# Design review: an antibody Fv against an Ohtaekwangia WYL domain-containing protein

The target was a WYL domain-containing protein from Ohtaekwangia: MMTFHEKLSILNIMKEARQSIELTYNKRQVVQKCQIVQVINNEYIIIRQRKSFFSNVRAFLSIDAVDDIKID

The starting Fv, with its heavy chain (HC) and light chain (LC) each numbered sequentially: VH: EVQLVQSGAEVKKPGESLNISCKASGYTFKKYSIAWVRQLPGKGLEWMGIIYPGLSITRYSPSFQGQVTISADKSISTAYLQWRSLKASDSAVYYCARGSIVRLYFQLWGRGTLVTVSS VL: QSVLTQPPSVSGAPGQRVTISCAGSSSNIGGYSDFYWYQQLPGTAPKLLIYGNNKRPSGVPDRFSGSKSGTSASLAITGLQAEDEADYYCQSTENPETGISVFGTGTKVTVL

The two are predicted to dock like this:
């Protein structure tokens, strides 16, 4: 669906906007309400996801494995 | 109907200000981007810049940074291209075109606004 | 600023194949770049012809095809027809971090 270039471009825009997004990852994993913290070497992202009022989780994801991006 | 309607042709003198508009209809304005493209007489297309109204992000080509201002009013689904002080070399057709946050190409175009700047 | 260089003109007889090159400099257009193509008939706004390097929007004949190799792209028109006489522009997004885009210098296609 998205080309790799489209993924890089929109991930960088979402990071700058500090936009809450939803990722589809590895075809089946839905990562809801996350923000892009960092784009690394055009290969990886660090995301931050609020799990509860008092906790946040960070994850290190391969950009290649991102299948879809939706704005919350 | 999904469309971009641009403001009418302008005849101006050097040094005058100008604000031309691009009104969107038939879709959710804040979910898409609007780019501005210049075409000098008999010449090619030049990407000037893009605005993402829903994200409050604006980008300019280095060639146009500081030369024009791109803005939008979400309440009336309208994007603008503005000059503080026109030059004769600004005489051209100016197109607006819709992209999206995901897609970096432009499938929907306005018909263009002819701007003529002459003494 | 980035430049996408196209030949100023190409020509062919009806039924022939023509190609239009679009060359980015190595410092300006990276290997991740996608290419898009537009047709502009005289006196009209540009129309999207190719997206994602090689995909056609609905309504674009399959005699139009695109390809990419590194920082360069090519548009081919097979079965050239009189109505194909127009200006053609490539486009690429030069830097995914900034979202800055650039159009090619343009190619006039003449049908002999």
């Amino acid at each position: 669906m998205m080309t790799f270039h489209e993924k890089l471009s929109i991930l960088n825009i979402m990071k700058e906007a500090r936009q809450s997004i939803e990722l589809t990852y590895n075809k089946r994993q839905v990562v809801q309400k996350c923000q892009i913290v960092q784009v690394i070497n055009n290969e990886y992202i660090i995301i931050r996801q609020r799990k509860s009022f008092f906790s946040n989780v960070r994850a290190f994801l391969s950009i290649d494995a991102v299948d879809d991006i939706k704005i919350d | 109907e999904v469309q971009l309607v641009q403001s009418g042709a302008e005849v101006k003198k050097p040094g005058e200000s100008l604000n031309i508009s691009c009104k969107a209809s038939g879709y959710t304005f804040k979910k898409y981007s609007i780019a501005w493209v210049r075409q000098l007489p008999g010449k090619g297309l030049e990407w000037m810049g893009i605005i993402y109204p829903g994200l409050s992000i604006t980008r300019y080509s280095p060639s146009f940074q500081g030369q024009v201002t791109i803005s939008a009013d979400k309440s009336i689904s309208t994007a603008y291209l503005q000059w503080r002080s026109l030059k004769a070399s600004d005489s051209a057709v100016y197109y607006c075109a819709r992209g999206s946050i995901v897609r970096l190409y432009f499938q929907l175009w306005g018909r263009g606004t002819l701007v003529t700047v002459s003494s | 600023q980035s430049v996408l260089t196209q030949p100023p003109s190409v020509s062919g007889a009806p039924g022939q194949r023509v190609t239009i090159s679009c060359a980015g400099s190595s410092s300006n257009i990276g290997g991740y770049s996608d290419f898009y193509w537009y047709q502009q008939l005289p006196g009209t706004a540009p129309k999207l012809l190719i997206y994602g390097n090689n995909k056609r929007p609905s309504g674009v004949p399959d005699r139009f095809s695109g390809s990419k190799s590194g920082t360069s792209a090519s548009l081919a028109i097979t079965g050239l027809q009189a109505e194909d006489e127009a200006d053609y522009y490539c486009q690429s997004t030069e830097n995914p971090e900034t979202g800055i885009s650039v159009f090619g210098t343009g190619t006039k296609v003449t049908v002999l």

Every structure and every effect on binding described here was predicted by computation, and none was measured.

## CDR-H3

The first mutant, HC V102K, made the modelled interaction stronger. Valine at this CDR-H3 position had touched only target M2. Lysine kept that contact, lay against target I10, formed a salt bridge with target D68 and gave a hydrogen bond to the backbone of target I69. The site appeared to suit a long side chain with a nonpolar stem and a positive tip. Elsewhere, HC I57 met target I13, LC E97 met target N42, and LC D34 no longer sat close to the like charge of target E6. The edit was carried forward.

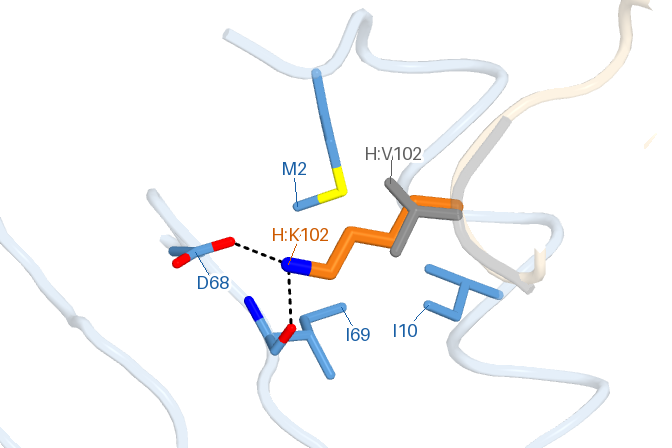
HC V102K with target M2, I10, D68 and I69, showing the old side chain in gray, the new one in orange and the target residues in blue. Dashes in these pictures mark polar contacts in a single prediction; some don't hold up in repeat predictions, and the text doesn't count them.

Next door, HC I101Q weakened the modelled interaction. Isoleucine had rested against target I10 and I71, whereas glutamine reached only I71. A polar amide was probably a poor partner for these hydrophobic side chains, and HC I101 stayed.

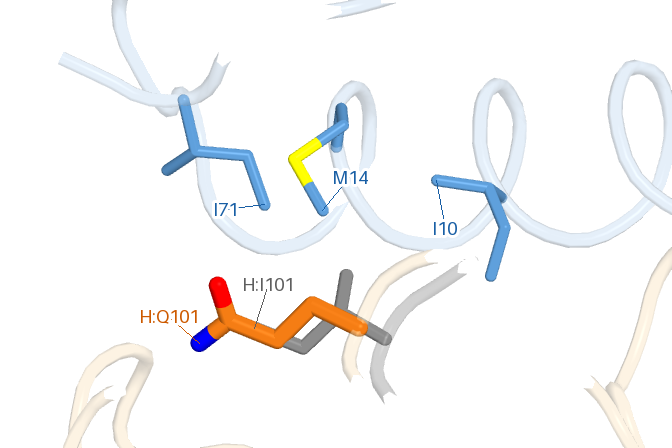
HC I101Q beside target I10, M14 and I71.

With HC L104Y, the modelled interaction became much weaker. In the best design so far, the leucine had lain against target E6 and S9. The tyrosine mutant could not be placed reliably on the target, so there were no new contacts to interpret. The rigid ring may have been too large for the space beside the target's helix. Leucine was retained.

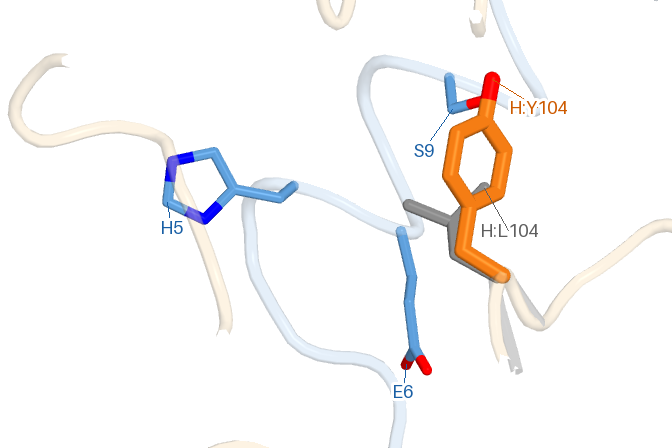
HC L104Y with target H5, E6 and S9.

HC G99S gave a stronger modelled interaction. Neither glycine nor serine made a lasting contact with the target, so direct contacts did not explain the gain. Farther away, LC Y32 picked up target L8, and LC E97 lost its packing against target N42. Serine allows fewer backbone conformations than glycine and may have steadied CDR-H3. The edit joined HC V102K in the best design so far.

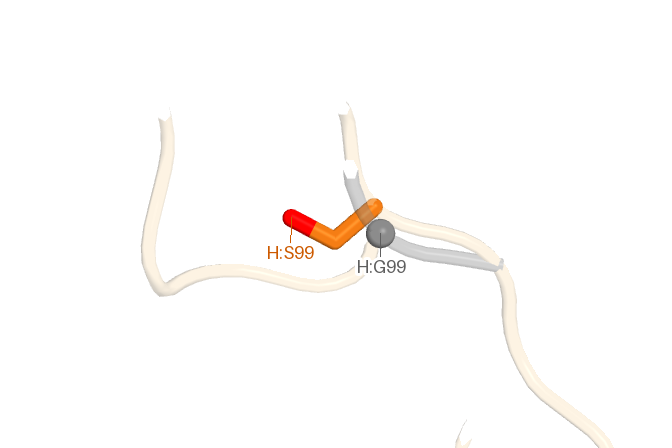
HC G99S, with no target residue near enough to be drawn.

## The loops around the target's N-terminal region

Together, LC Y32I in CDR-L1 and LC E97S in CDR-L3 left the modelled interaction about the same. The tyrosine had covered target F4, H5 and L8 and formed a hydrogen bond with target N42. Isoleucine kept only F4 and H5. The glutamate had leaned on target N12, while serine merely grazed target L8, N12 and N42. The thinner contacts carried no clear net cost, which suggested that those lost had contributed little. Neither edit was kept.

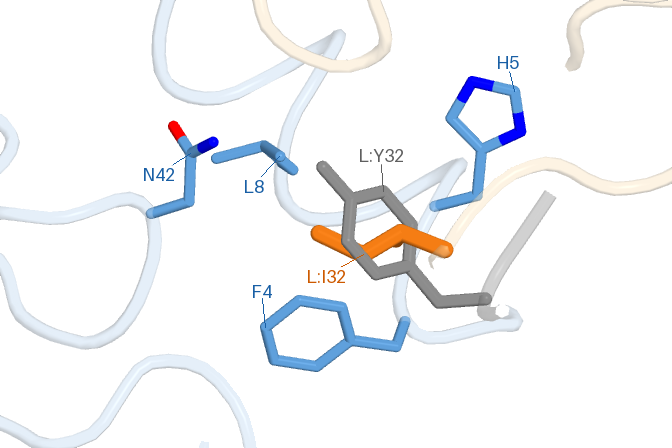
LC Y32I with target F4, H5, L8 and N42.

Pairing HC R103I in CDR-H3 with LC D34Y in CDR-L1 weakened the modelled interaction greatly. The arginine had formed a salt bridge with target E6 and a hydrogen bond to the backbone of target M1, and isoleucine found no stable partner. Tyrosine still touched target T3 but lacked the aspartate's hydrogen bond to it. The losses spread: HC L104 left target S9, LC Y32 left target L8, and LC T93 stopped packing against target H5. Removal of the charge pair was a plausible cause, although the effects of the two edits could not be separated. Both were dropped.

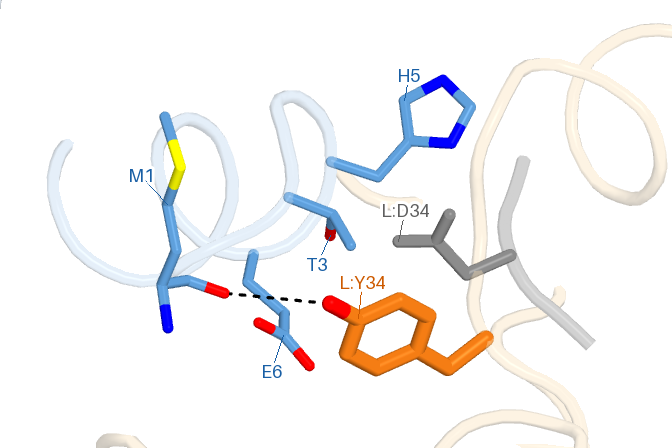
LC D34Y with target M1, T3, H5 and E6.

On its own, LC Y32I made no appreciable difference to the modelled interaction. This time the isoleucine only brushed target H5 and L8, giving up the tyrosine's contact with target F4 and its hydrogen bond to target N42. LC T93 gained a hydrogen bond to target H5, while HC K102 slipped off target I10. The aromatic ring seemed dispensable, but the edit offered no advantage and was set aside.

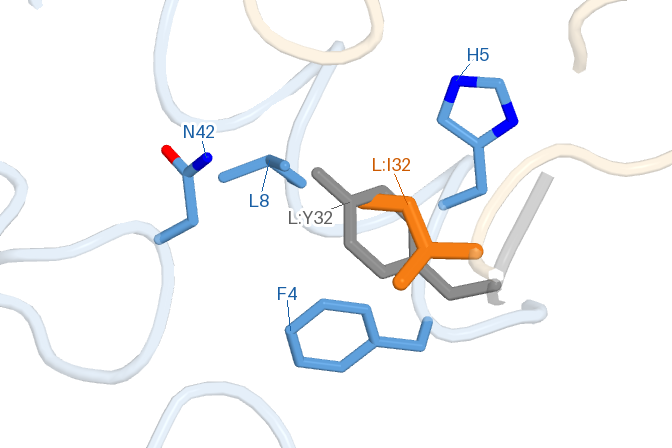
LC Y32I near target F4, H5, L8 and N42.

## CDR-H2 and the light-chain loops

The mutant combining HC L55F and LC Y32T strengthened the modelled interaction. In CDR-H2, phenylalanine preserved the leucine's contacts with target M14, A17 and Q19 and extended to target I71. In CDR-L1, threonine exchanged the tyrosine's broad packing and its bond to target N42 for a hydrogen bond to target H5. LC E97 now made a backbone hydrogen bond with target N12 and settled against target N42, bonding to it as well. HC L104 lost target S9, and LC T93 lost its packing against target H5.

Fuller hydrophobic coverage, the rearranged polar contacts, or both could have produced the gain, so neither edit could be credited alone. Both entered the best design so far.

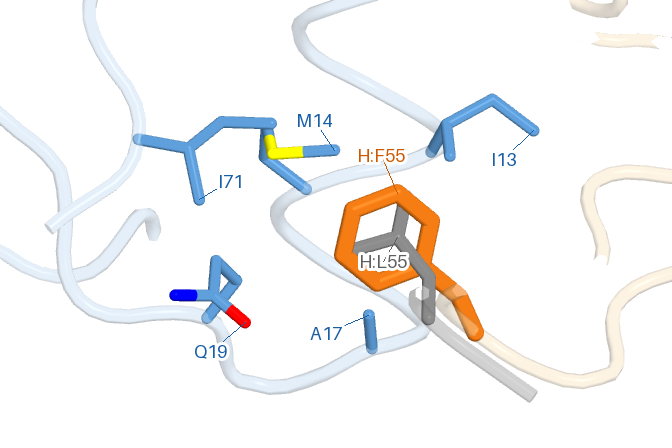
HC L55F among target I13, M14, A17, Q19 and I71.

On this new background, the modelled interaction held steady with LC E97S. Serine reproduced the glutamate's backbone hydrogen bond with target N12 and its hydrogen bond to target N42, losing only the packing against N42. A small polar side chain appeared sufficient, with no evident need for a negative charge. Glutamate remained in place.

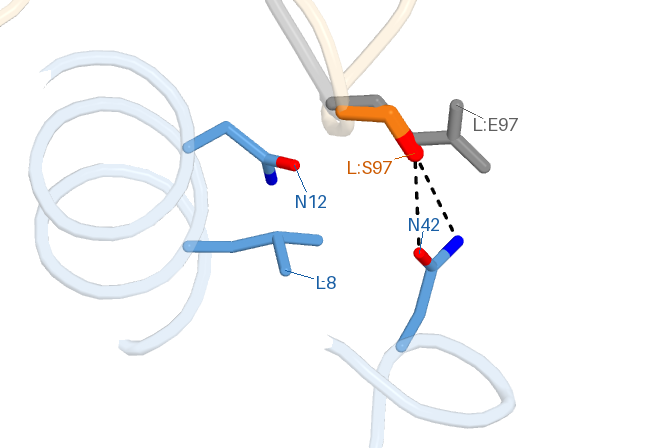
LC E97S with target L8, N12 and N42.

LC D34H also left the modelled interaction essentially unchanged. Histidine stayed against target T3 without the hydrogen bond that aspartate had made. That bond therefore looked expendable, and its loss alone was unlikely to explain the earlier result for HC R103I with LC D34Y. The edit was not adopted.

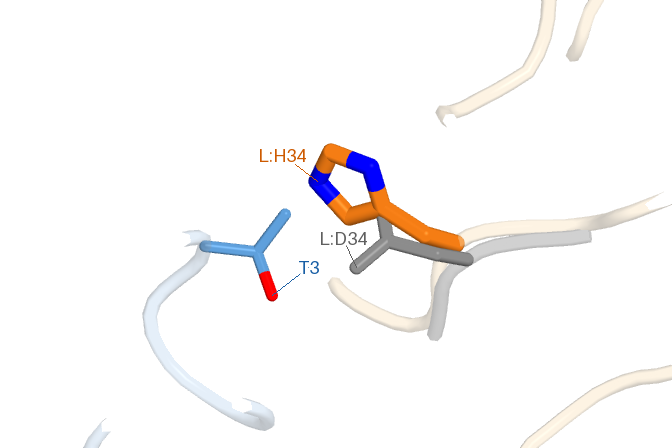
LC D34H next to target T3.

After HC F55V, the modelled interaction was about as strong as before. Valine held on to target M14, A17 and Q19 but fell short of target I71. The ring's extra reach thus seemed to matter little. This hinted that LC Y32T had contributed to the earlier paired gain, though threonine was never tested alone. Phenylalanine was kept.

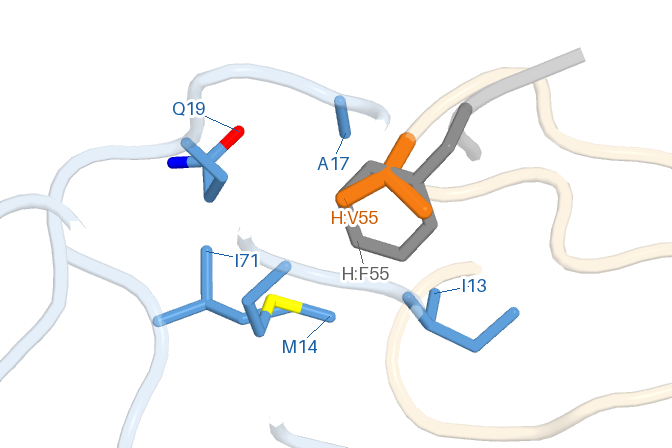
HC F55V with target I13, M14, A17, Q19 and I71.

## The heavy chain along the target's helix

A far weaker modelled interaction followed from HC I57D combined with HC R103Y. In CDR-H2, the isoleucine had sat against target I13, E16 and A17, while the arginine had paired with target E6. No trustworthy bound arrangement emerged for the mutant, so any explanation was an inference from the old contacts. Aspartate would have brought a negative charge to a largely nonpolar patch beside target E16, and tyrosine could not have supplied the salt bridge.

Both mutants that replaced HC R103 fared very badly, but each carried a second edit, so the arginine's importance was likely rather than established. This pair was discarded.

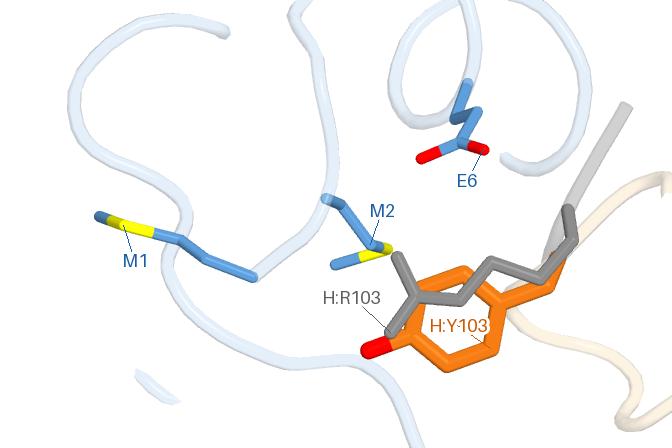
HC R103Y with target M1, M2 and E6.

HC I101F produced no clear shift in the modelled interaction. Phenylalanine maintained the isoleucine's contacts with target I10 and I71 and added target I69, while HC F55 lost touch with target A17. Taken with the glutamine result, this suggested that hydrophobic character mattered more here than exact size. The best design so far kept its isoleucine.

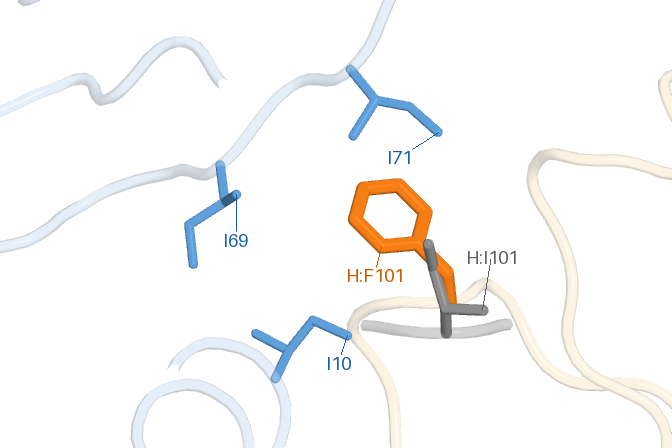
HC I101F beside target I10, I69 and I71.

The modelled interaction got weaker with HC L104F. Leucine had by now been resting on target H5 and E6, and phenylalanine touched both of these as well as target S9. However, LC D34 lost both its hydrogen bond and its packing with target T3, even as LC S33 gained a hydrogen bond to target H5. The ring may have made room for itself by shifting the target against CDR-L1. Such crowding would also fit the earlier tyrosine result. Leucine again stayed.

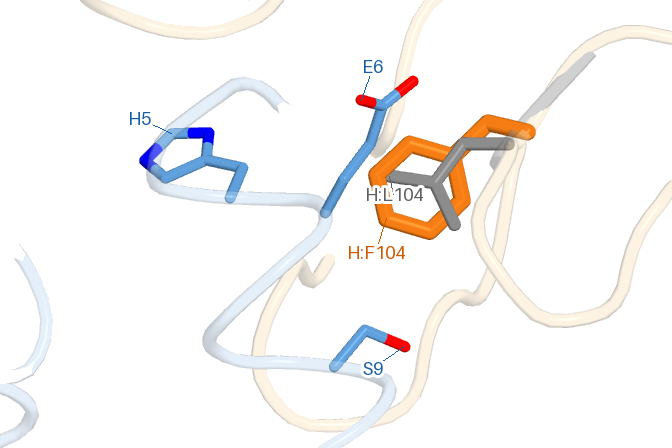
HC L104F with target H5, E6 and S9.

## CDR-L1 beside target H5

LC S33N left the modelled interaction roughly where it had been. Serine had only skimmed target H5, whereas the larger asparagine packed against it. The closer contact brought no clear benefit, perhaps because partly burying a polar amide offset it. The edit was not carried forward.

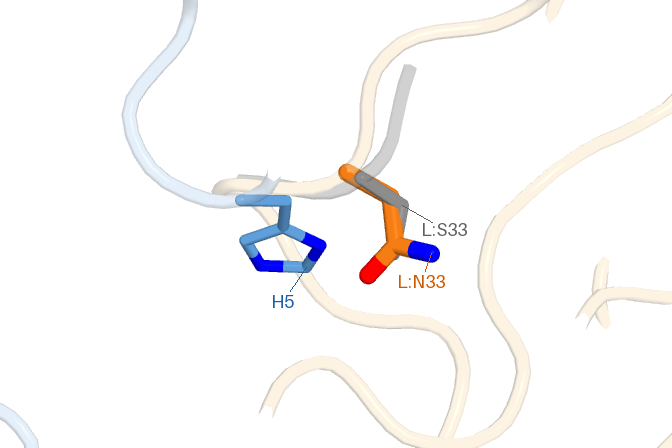
LC S33N next to target H5.

## The whole interface

The best design overall carried HC L55F, HC G99S, HC V102K and LC Y32T. Its modelled interaction was much stronger than that of the starting Fv, and its interface was predicted with confidence.

Its sequence: VH: EVQLVQSGAEVKKPGESLNISCKASGYTFKKYSIAWVRQLPGKGLEWMGIIYPGFSITRYSPSFQGQVTISADKSISTAYLQWRSLKASDSAVYYCARSSIKRLYFQLWGRGTLVTVSS VL: QSVLTQPPSVSGAPGQRVTISCAGSSSNIGGTSDFYWYQQLPGTAPKLLIYGNNKRPSGVPDRFSGSKSGTSASLAITGLQAEDEADYYCQSTENPETGISVFGTGTKVTVL

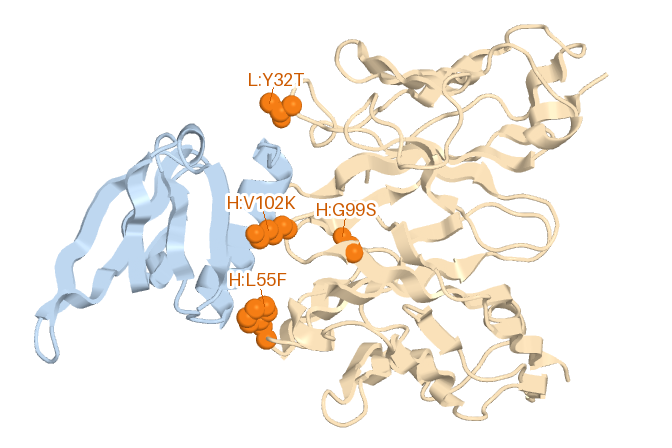
The whole final complex, with the target in pale blue, the binder in pale orange and the side chains that differ from the start as orange spheres.

The predictions favored a heavy chain that combined hydrophobic packing with positive charges facing the target's acidic residues. The clearest case was lysine at HC 102, which reached target D68 and the backbone of target I69. HC R103 paired with target E6 and looked worth preserving, though it was only ever changed alongside another residue. HC R59 paired with target E16 and HC Y52 rested on target I13, but neither was varied.

Across target I10, I13, M14, A17 and I71, the predictions favored nonpolar partners: isoleucine or phenylalanine at HC 101, phenylalanine or valine at HC 55, and probably isoleucine at HC 57. Leucine was preferred to either ring tried at HC 104, and serine to glycine at HC 99 despite its lack of steady target contact. The light chain, facing target T3, H5, N12 and N42, was more permissive. Threonine at LC 32 belonged to a favorable pair, and the single edits at LC 32, 33, 34 and 97 changed little.

The predictions argued against a polar side chain at HC 101 and aromatic bulk at HC 104. With less certainty about the individual causes, they also argued against removing the positive charge at HC 103 or placing an acid at HC 57 beside target E16.